The target was Cmr5, a small bacterial protein associated with the type III-B CRISPR RAMP module. The site was a largely helical surface with adjoining loops, and the binder was a nanobody (VHH). All structures and changes in binding were computed, and none was measured in the laboratory.

Target sequence: MNENNLEYTLNKLGFDIANSSQKDKEILRFIDKALGVLSNDGVYAYYVFCLSKNDGKYSNIFINKPIKTLKPFFQSEYSDKAEEFFQELSKDIYELLFFKESLEKALIYARYHAKAMGE

Starting nanobody: QLQLVESGGGLVQAGGSLRLSCTASGSTYSSGWFRQGPGKEREFVAYINESRGRTYYADSVKGRFTISRDNAKNTLYLQMNSLKSEDTAVYYCAAIEESNLGYEVWGKGTRVTVSS

The predicted pose of the binder on its target:
Amino acid sequence: MNENNLEYTLNKLGFDIANSSQKDKEILRFIDKALGVLSNDGVYAYYVFCLSKNDGKYSNIFINKPIKTLKPFFQSEYSDKAEEFFQELSKDIYELLFFKESLEKALIYARYHAKAMGE
Amino acid sequence: QLQLVESGGGLVQAGGSLRLSCTASGSTYSSGWFRQGPGKEREFVAYINESRGRTYYADSVKGRFTISRDNAKNTLYLQMNSLKSEDTAVYYCAAIEESNLGYEVWGKGTRVTVSS
Repeated sequence: MNENNLEYTLNKLGFDIANSSQKDKEILRFIDKALGVLSNDGVYAYYVFCLSKNDGKYSNIFINKPIKTLKPFFQSEYSDKAEEFFQELSKDIYELLFFKESLEKALIYARYHAKAMGE
Repeated sequence: QLQLVESGGGLVQAGGSLRLSCTASGSTYSSGWFRQGPGKEREFVAYINESRGRTYYADSVKGRFTISRDNAKNTLYLQMNSLKSEDTAVYYCAAIEESNLGYEVWGKGTRVTVSS
């Protein structure tokens, strides 16, 4: 069965991020900061922020998982290596904006899911 | 800093044609057209990614619109044929500058009104 489940996928990504915050409450603040950087400064700034903040402690949640989750929805082939992914993504106006908007939705879902969990 | 200037918008009857232009102040990796109709969210129209040799069109304009570039003039074109009232929108050029990876730049837009 080949269904395009983007909205479901983004909601699930958001839920998984919110679940991680149950183990580490610092993730709640990171969601808000990362979303702000993404929305105000763009995708590459988001990547650098997630790498540099807290010595990259949350990179798996905020970089690697989003890459793996969203890659099936792209028209182009991209590396699994984050640096290469973001460099190539940053050359394509359509896929850059698609990634940005999709990730914004997932982070907004993460905030809503975290609030529903009593955060 | 990359600057994008759109032109070519105007009033046209349904079934007519217009050509939009977007002149960039520098070289780009990719560039494209987006539009926002009355009461609607901004939507994708067409784009070129020269480094990957790709063009792509939204389903709603496929076969009617043609995107192209003049690399010598750093100018992106959108030839719009068989215009419909549903094509009424502000059309925006967006691009990624070669020297400023990961930063998209938007023009101010050019208005297209298709009368029935």

Numbering is sequential along each chain and follows no antibody scheme. In the starting complex, the nanobody gathered around target residues Ser90 to Leu97, covering Ile93, Tyr94 and Leu97 with hydrophobic side chains and hydrogen bonding to Asp92. Each step altered the best nanobody so far, termed the current lead.

## Step 1: Tyr47Leu

The Tyr47Leu variant should, by prediction, bind the target less tightly than the starting design. Tyrosine had hydrogen bonded to target Asp92 and rested against Asp92, Ile93 and Tyr94. Leucine kept only the Ile93 and Tyr94 contacts. Losing Asp92 probably outweighed the new backbone hydrogen bonds at binder Gly102, and the change was dropped.

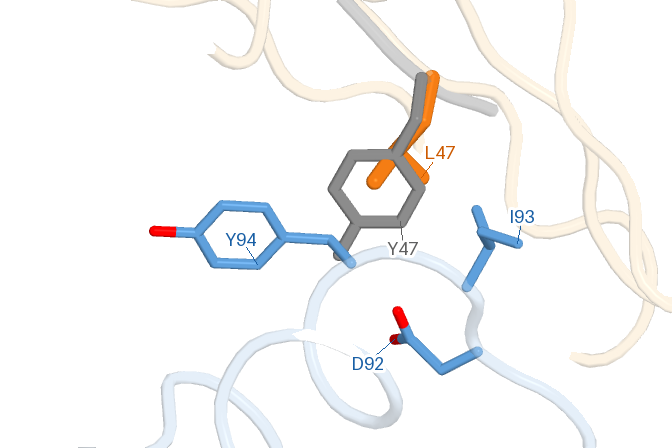
Tyr47Leu, with the old side chain in gray, the new one in orange and target Asp92, Ile93 and Tyr94 in blue. Only one of the repeated predictions is pictured each time, with dashes for its possible hydrogen bonds; the text follows the consensus of the predictions, so the two can differ.

## Step 2: Arg54Asn

The model suggested that Arg54Asn raised affinity for the target. Arginine had only grazed target Gln75, and asparagine similarly grazed Ser76. The benefit may have been indirect: binder Arg52 gained a hydrogen bond to the target Glu77 backbone and binder Phe34 reached target Ile93, although binder Ile96 and Leu101 lost some packing. This variant became the current lead.

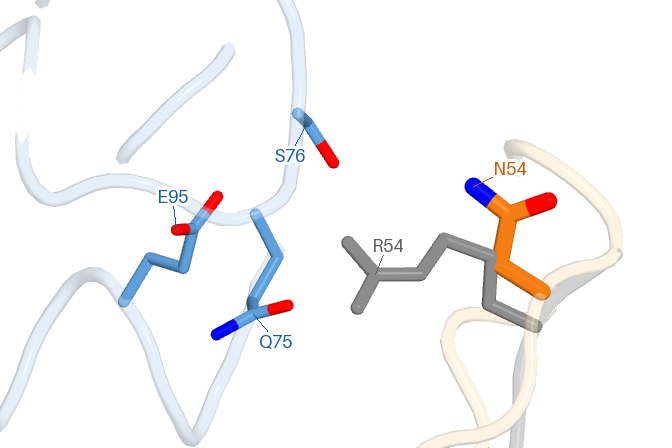
Arg54Asn beside target Gln75, Ser76 and Glu95.

## Step 3: Arg52Gly

With Arg52Gly, the binder was predicted to hold the target less avidly. Arginine had formed a salt bridge with target Glu88, touched Ser76 and hydrogen bonded to the Glu77 backbone. Glycine made no lasting contact, the nanobody shifted, and its Ser30 and Phe34 lost packing against target Ile93. Arginine appeared to anchor the orientation and was retained.

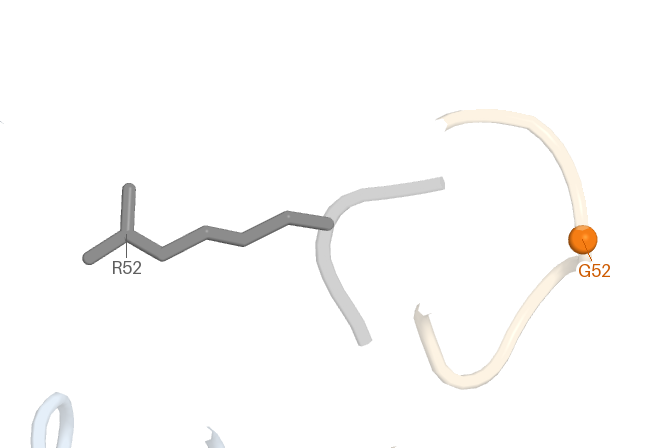
Arg52Gly, with the two binders overlaid and no target residue near enough to be drawn.

## Step 4: Tyr29Asp

The Tyr29Asp variant was expected to bind less tightly than the current lead. The tyrosine ring had lain against target Lys91, which the shorter aspartate scarcely reached, and binder Ser30 lost its hydrogen bond to that lysine's backbone. A broad ring apparently served better here than a complementary charge, so tyrosine stayed.

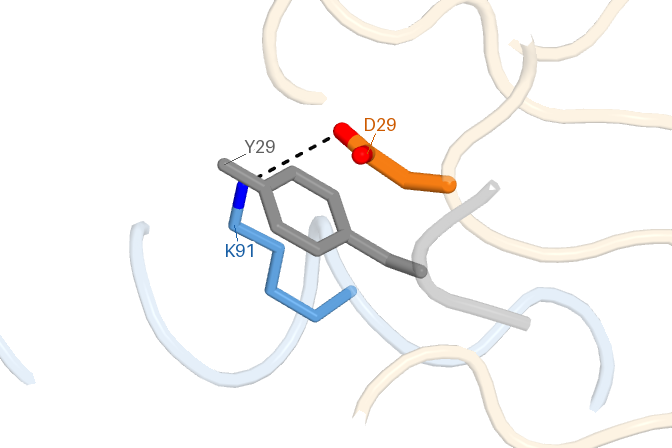
Tyr29Asp beside target Lys91.

## Step 5: Asn100Val

The model suggested that Asn100Val left affinity where it was. Neither residue engaged the target consistently, so the added hydrophobic surface probably had nothing to cover. The change was not kept.

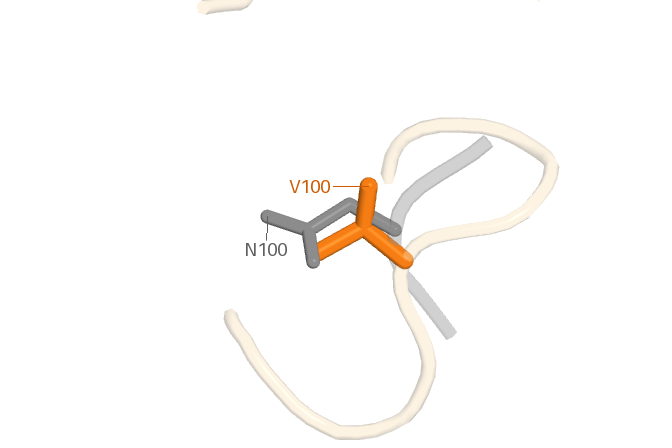
Asn100Val, with no target residue close enough to be shown.

## Step 6: Ser30Leu

With Ser30Leu, the binder was predicted to bind far less avidly. Serine had sat against target Asp92 and Ile93, hydrogen bonding to the backbone of Lys91 and Ile93. The variant could not be placed reliably on the target. Leucine lacks the hydroxyl and was probably too bulky for so close an approach. Serine was retained.

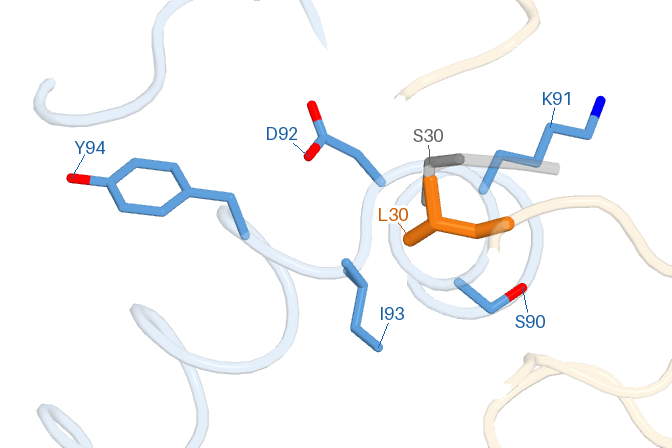
Ser30Leu beside target residues Ser90 to Tyr94.

## Step 7: Ile96Thr/Tyr103Met

The Ile96Thr/Tyr103Met variant should, as modelled, bind more tightly than the current lead. Isoleucine had contacted target Lys91 and Ile93. Threonine kept Ile93, exchanged Lys91 for Ser90 and hydrogen bonded to the Ser90 backbone. Tyrosine had only brushed target Asp41 and Ala45, whereas the flexible methionine settled against Asn40 and Asp41.

Nearby, binder Leu101 reached target Tyr44, and the binder Gly102 backbone gained hydrogen bonds to target Val43 and Ser90, while binder Ser30 and Arg52 gave up some contacts. Better seating of the loop may explain the gain, but neither change was tested alone. Both were carried forward.

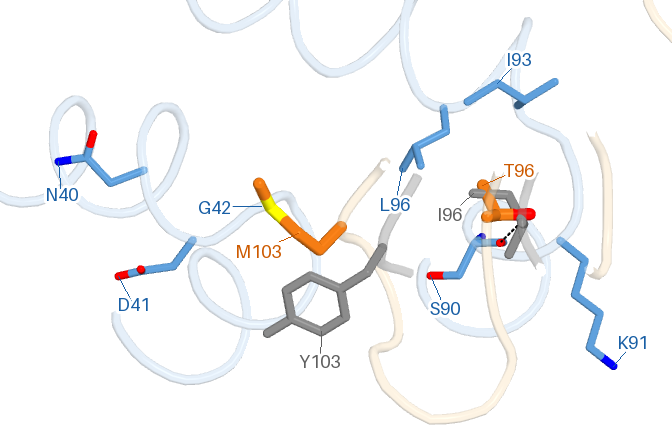
Ile96Thr/Tyr103Met among target residues including Asn40, Asp41, Ser90 and Ile93.

## Step 8: Glu104Trp

The model suggested that Glu104Trp left affinity far lower than before. Glutamate had lain against target Leu97 and Lys100, forming a salt bridge with the lysine. No dependable arrangement emerged with tryptophan, so this step could not separate the lost charge from the added bulk. The change was discarded.

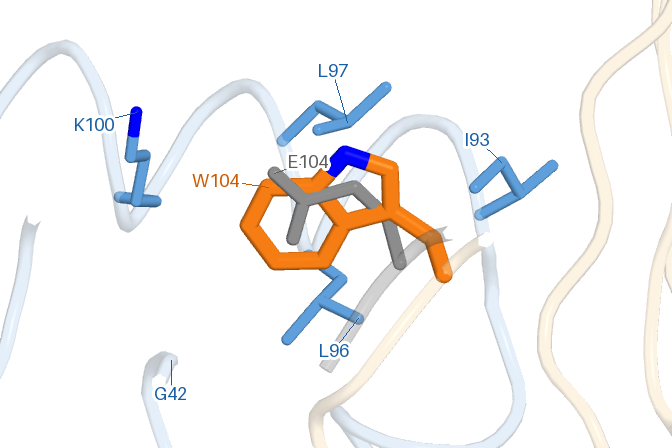
Glu104Trp near target Gly42, Ile93, Leu96, Leu97 and Lys100.

## Step 9: Leu101His

With Leu101His, the binder may well bind less avidly, according to the prediction. Leucine had touched target Tyr44 and Ser90, while histidine touched only Tyr44. The more polar imidazole may have been a poorer partner for that ring, and leucine stayed.

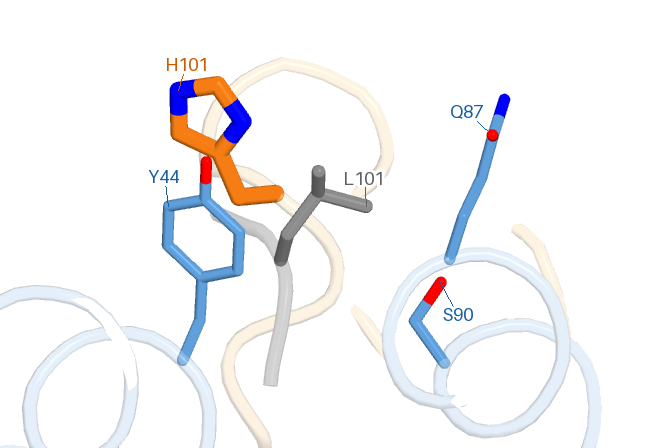
Leu101His beside target Tyr44, Gln87 and Ser90.

## Step 10: Tyr47Trp

The Tyr47Trp variant was expected to bind less tightly than the current lead. Tryptophan still covered target Asp92, Ile93 and Tyr94 but made no hydrogen bond to Asp92. As with leucine in step 1, this suggested that packing could not replace the tyrosine hydroxyl. The change was dropped.

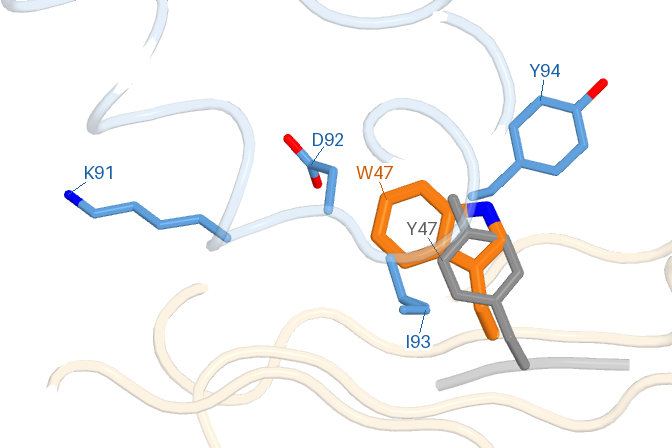
Tyr47Trp beside target Lys91, Asp92, Ile93 and Tyr94.

## Step 11: Tyr56Arg

The model suggested that Tyr56Arg left affinity about where it was. Tyrosine had just grazed target Gln75, whereas arginine hydrogen bonded to it and lay against both Gln75 and Tyr94. Binder Arg52 also regained its salt bridge with target Glu88, while binder Glu104 lost packing against target Lys100. The contacts did not explain the lack of gain, and the current lead stood.

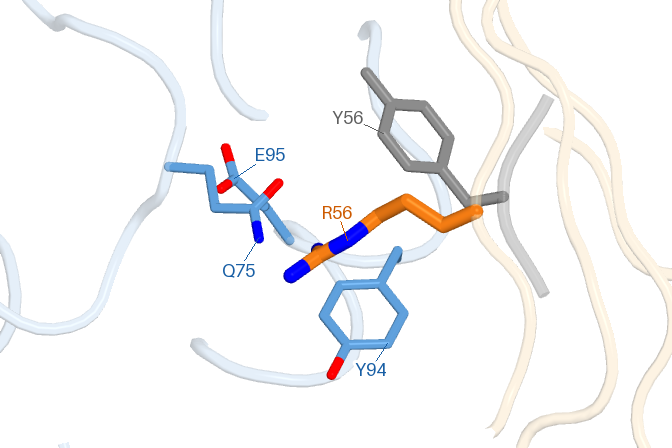
Tyr56Arg near target Gln75, Tyr94 and Glu95.

## Step 12: Gly102Thr

With Gly102Thr, the binder was predicted to bind much less avidly. The glycine backbone had hydrogen bonded to target Ser90 and to the backbone of target Val43. The variant had no well-defined position on the target, plausibly because a branched side chain obstructed this close approach or distorted the loop. Glycine was kept.

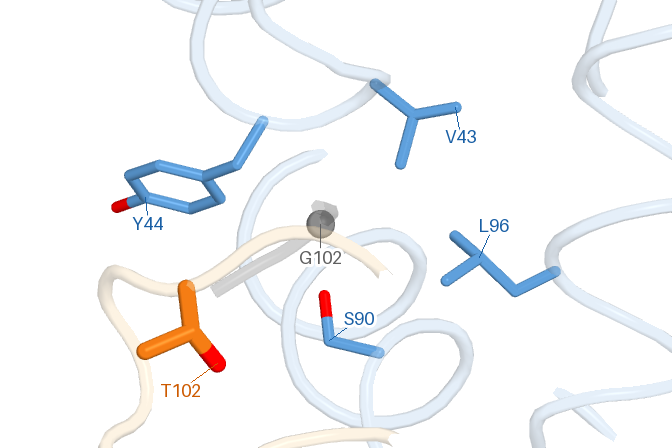
Gly102Thr, overlaid on the earlier complex, with target Val43, Tyr44, Ser90 and Leu96.

## Step 13: Leu101Ile

The Leu101Ile variant should, by computation, bind about as well as the current lead. Like histidine, isoleucine kept target Tyr44 and lost Ser90. The penalty in step 9 therefore probably reflected histidine's polarity or shape more than the missing Ser90 contact. Leucine remained in place.

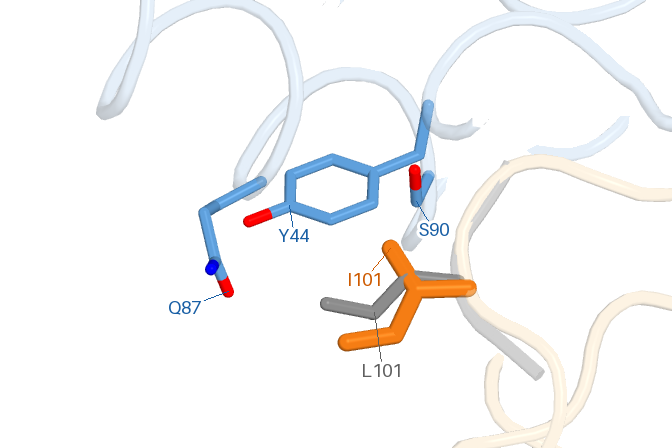
Leu101Ile beside target Tyr44, Gln87 and Ser90.

## Step 14: Glu104Ile

The model suggested that Glu104Ile left affinity higher than before. Isoleucine gave up the salt bridge with target Lys100, kept Leu97 and added Ile93 and Leu96. A compact aliphatic group seemed to suit this hydrophobic patch better than a charge, which pointed to size or shape as tryptophan's difficulty in step 8. The change was adopted.

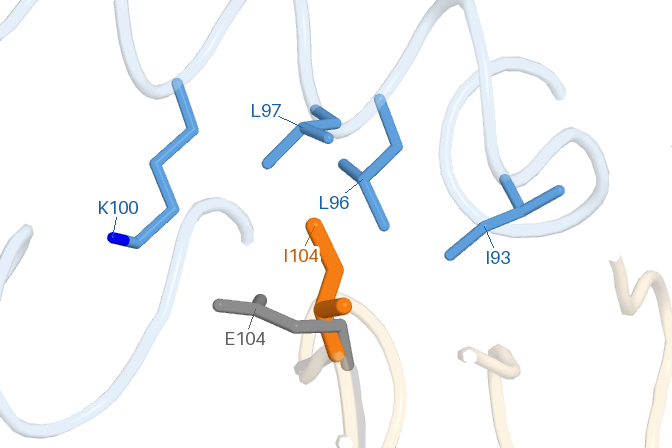
Glu104Ile beside target Ile93, Leu96, Leu97 and Lys100.

## Step 15: Tyr47Trp with Ile104 present

With Tyr47Trp, the updated binder was predicted to bind far less avidly. Tyrosine had still hydrogen bonded to target Asp92 and covered Asp92, Ile93 and Tyr94, but this time tryptophan yielded no trustworthy complex. The contacts did not reveal why the penalty exceeded that in step 10. Tyrosine was again retained.

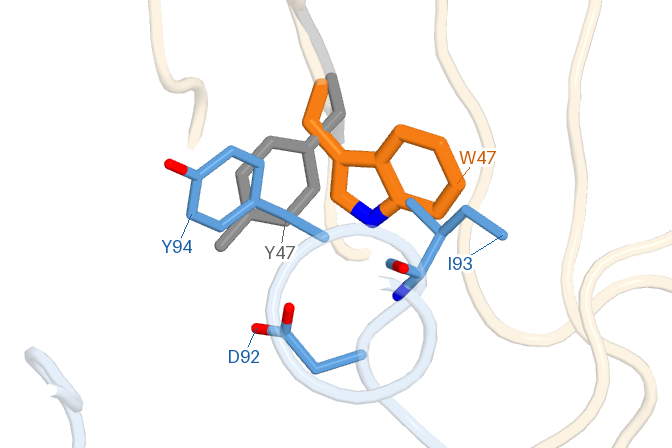
Tyr47Trp, overlaid on the earlier complex, with target Asp92, Ile93 and Tyr94.

## Step 16: Thr55Ile

The Thr55Ile variant was expected to bind about as well as the current lead. Neither side chain made persistent contact with the target, consistent with a position outside the interface. The change was not carried forward.

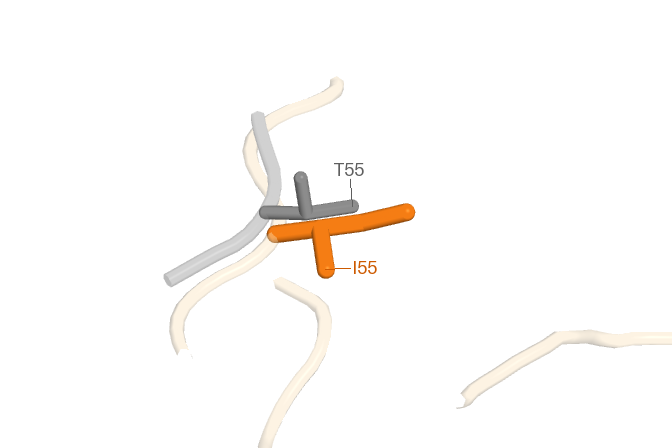
Thr55Ile, with no target residue near enough to be drawn.

## Step 17: Glu97Pro

The model suggested that Glu97Pro raised affinity for the target. Neither residue held a stable target contact, so the contacts offered no explanation. Proline may have stiffened the loop carrying binder residues 101 to 104 in a favorable shape. The change was kept.

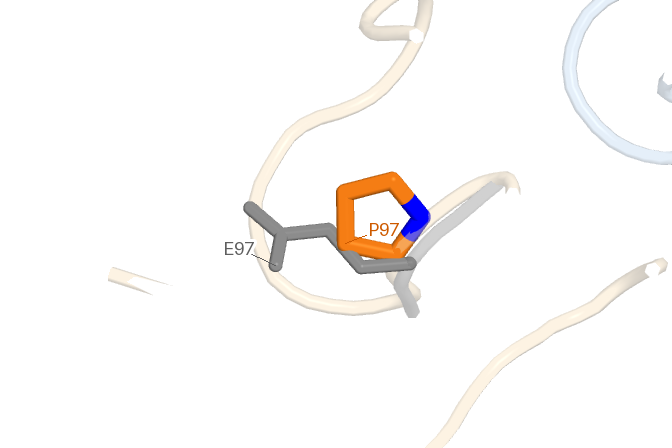
Glu97Pro, with no target residue close enough to be shown.

## Final design and preferences of the site

The best design carried Arg54Asn/Ile96Thr/Glu97Pro/Tyr103Met/Glu104Ile. It was predicted to bind far better than the start, with a confidently modelled interface.

Final nanobody: QLQLVESGGGLVQAGGSLRLSCTASGSTYSSGWFRQGPGKEREFVAYINESRGNTYYADSVKGRFTISRDNAKNTLYLQMNSLKSEDTAVYYCAATPESNLGMIVWGKGTRVTVSS

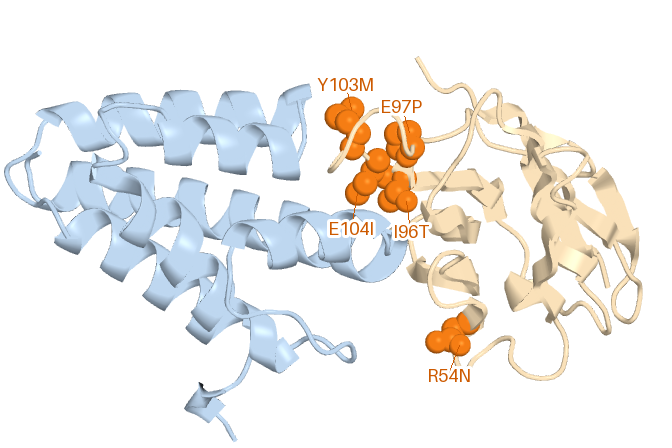
The final complex, with the target in pale blue, the binder in pale orange and side chains that differ from the start as orange spheres.

The predictions favored hydrophobic cover for target Ile93, Tyr94, Leu96 and Leu97, supplied by binder Phe34, Phe44, Ala94, Trp106 and a compact aliphatic residue at 104. Around this patch they favored closely fitted polar contacts: binder Tyr47, alongside Asn49, bonding to target Asp92, a small Ser30 reaching the target backbone, and Gly102 bonding through its backbone to target Val43 and Ser90.

At the edges, the preferred binder residues were a ring at 29 against target Lys91, arginine at 52 toward the target Ser76 loop, and leucine or isoleucine at 101 against target Tyr44. Binder Thr96 and Met103 were favored as a pair, and Asn54 and Pro97 probably helped indirectly. The changes tried at binder positions 55, 56 and 100 made little difference. The predictions argued against added bulk at 30 or 102, tryptophan at 104, histidine at 101, shortening the side chain at 29 or 52, and giving up the tyrosine hydroxyl at 47.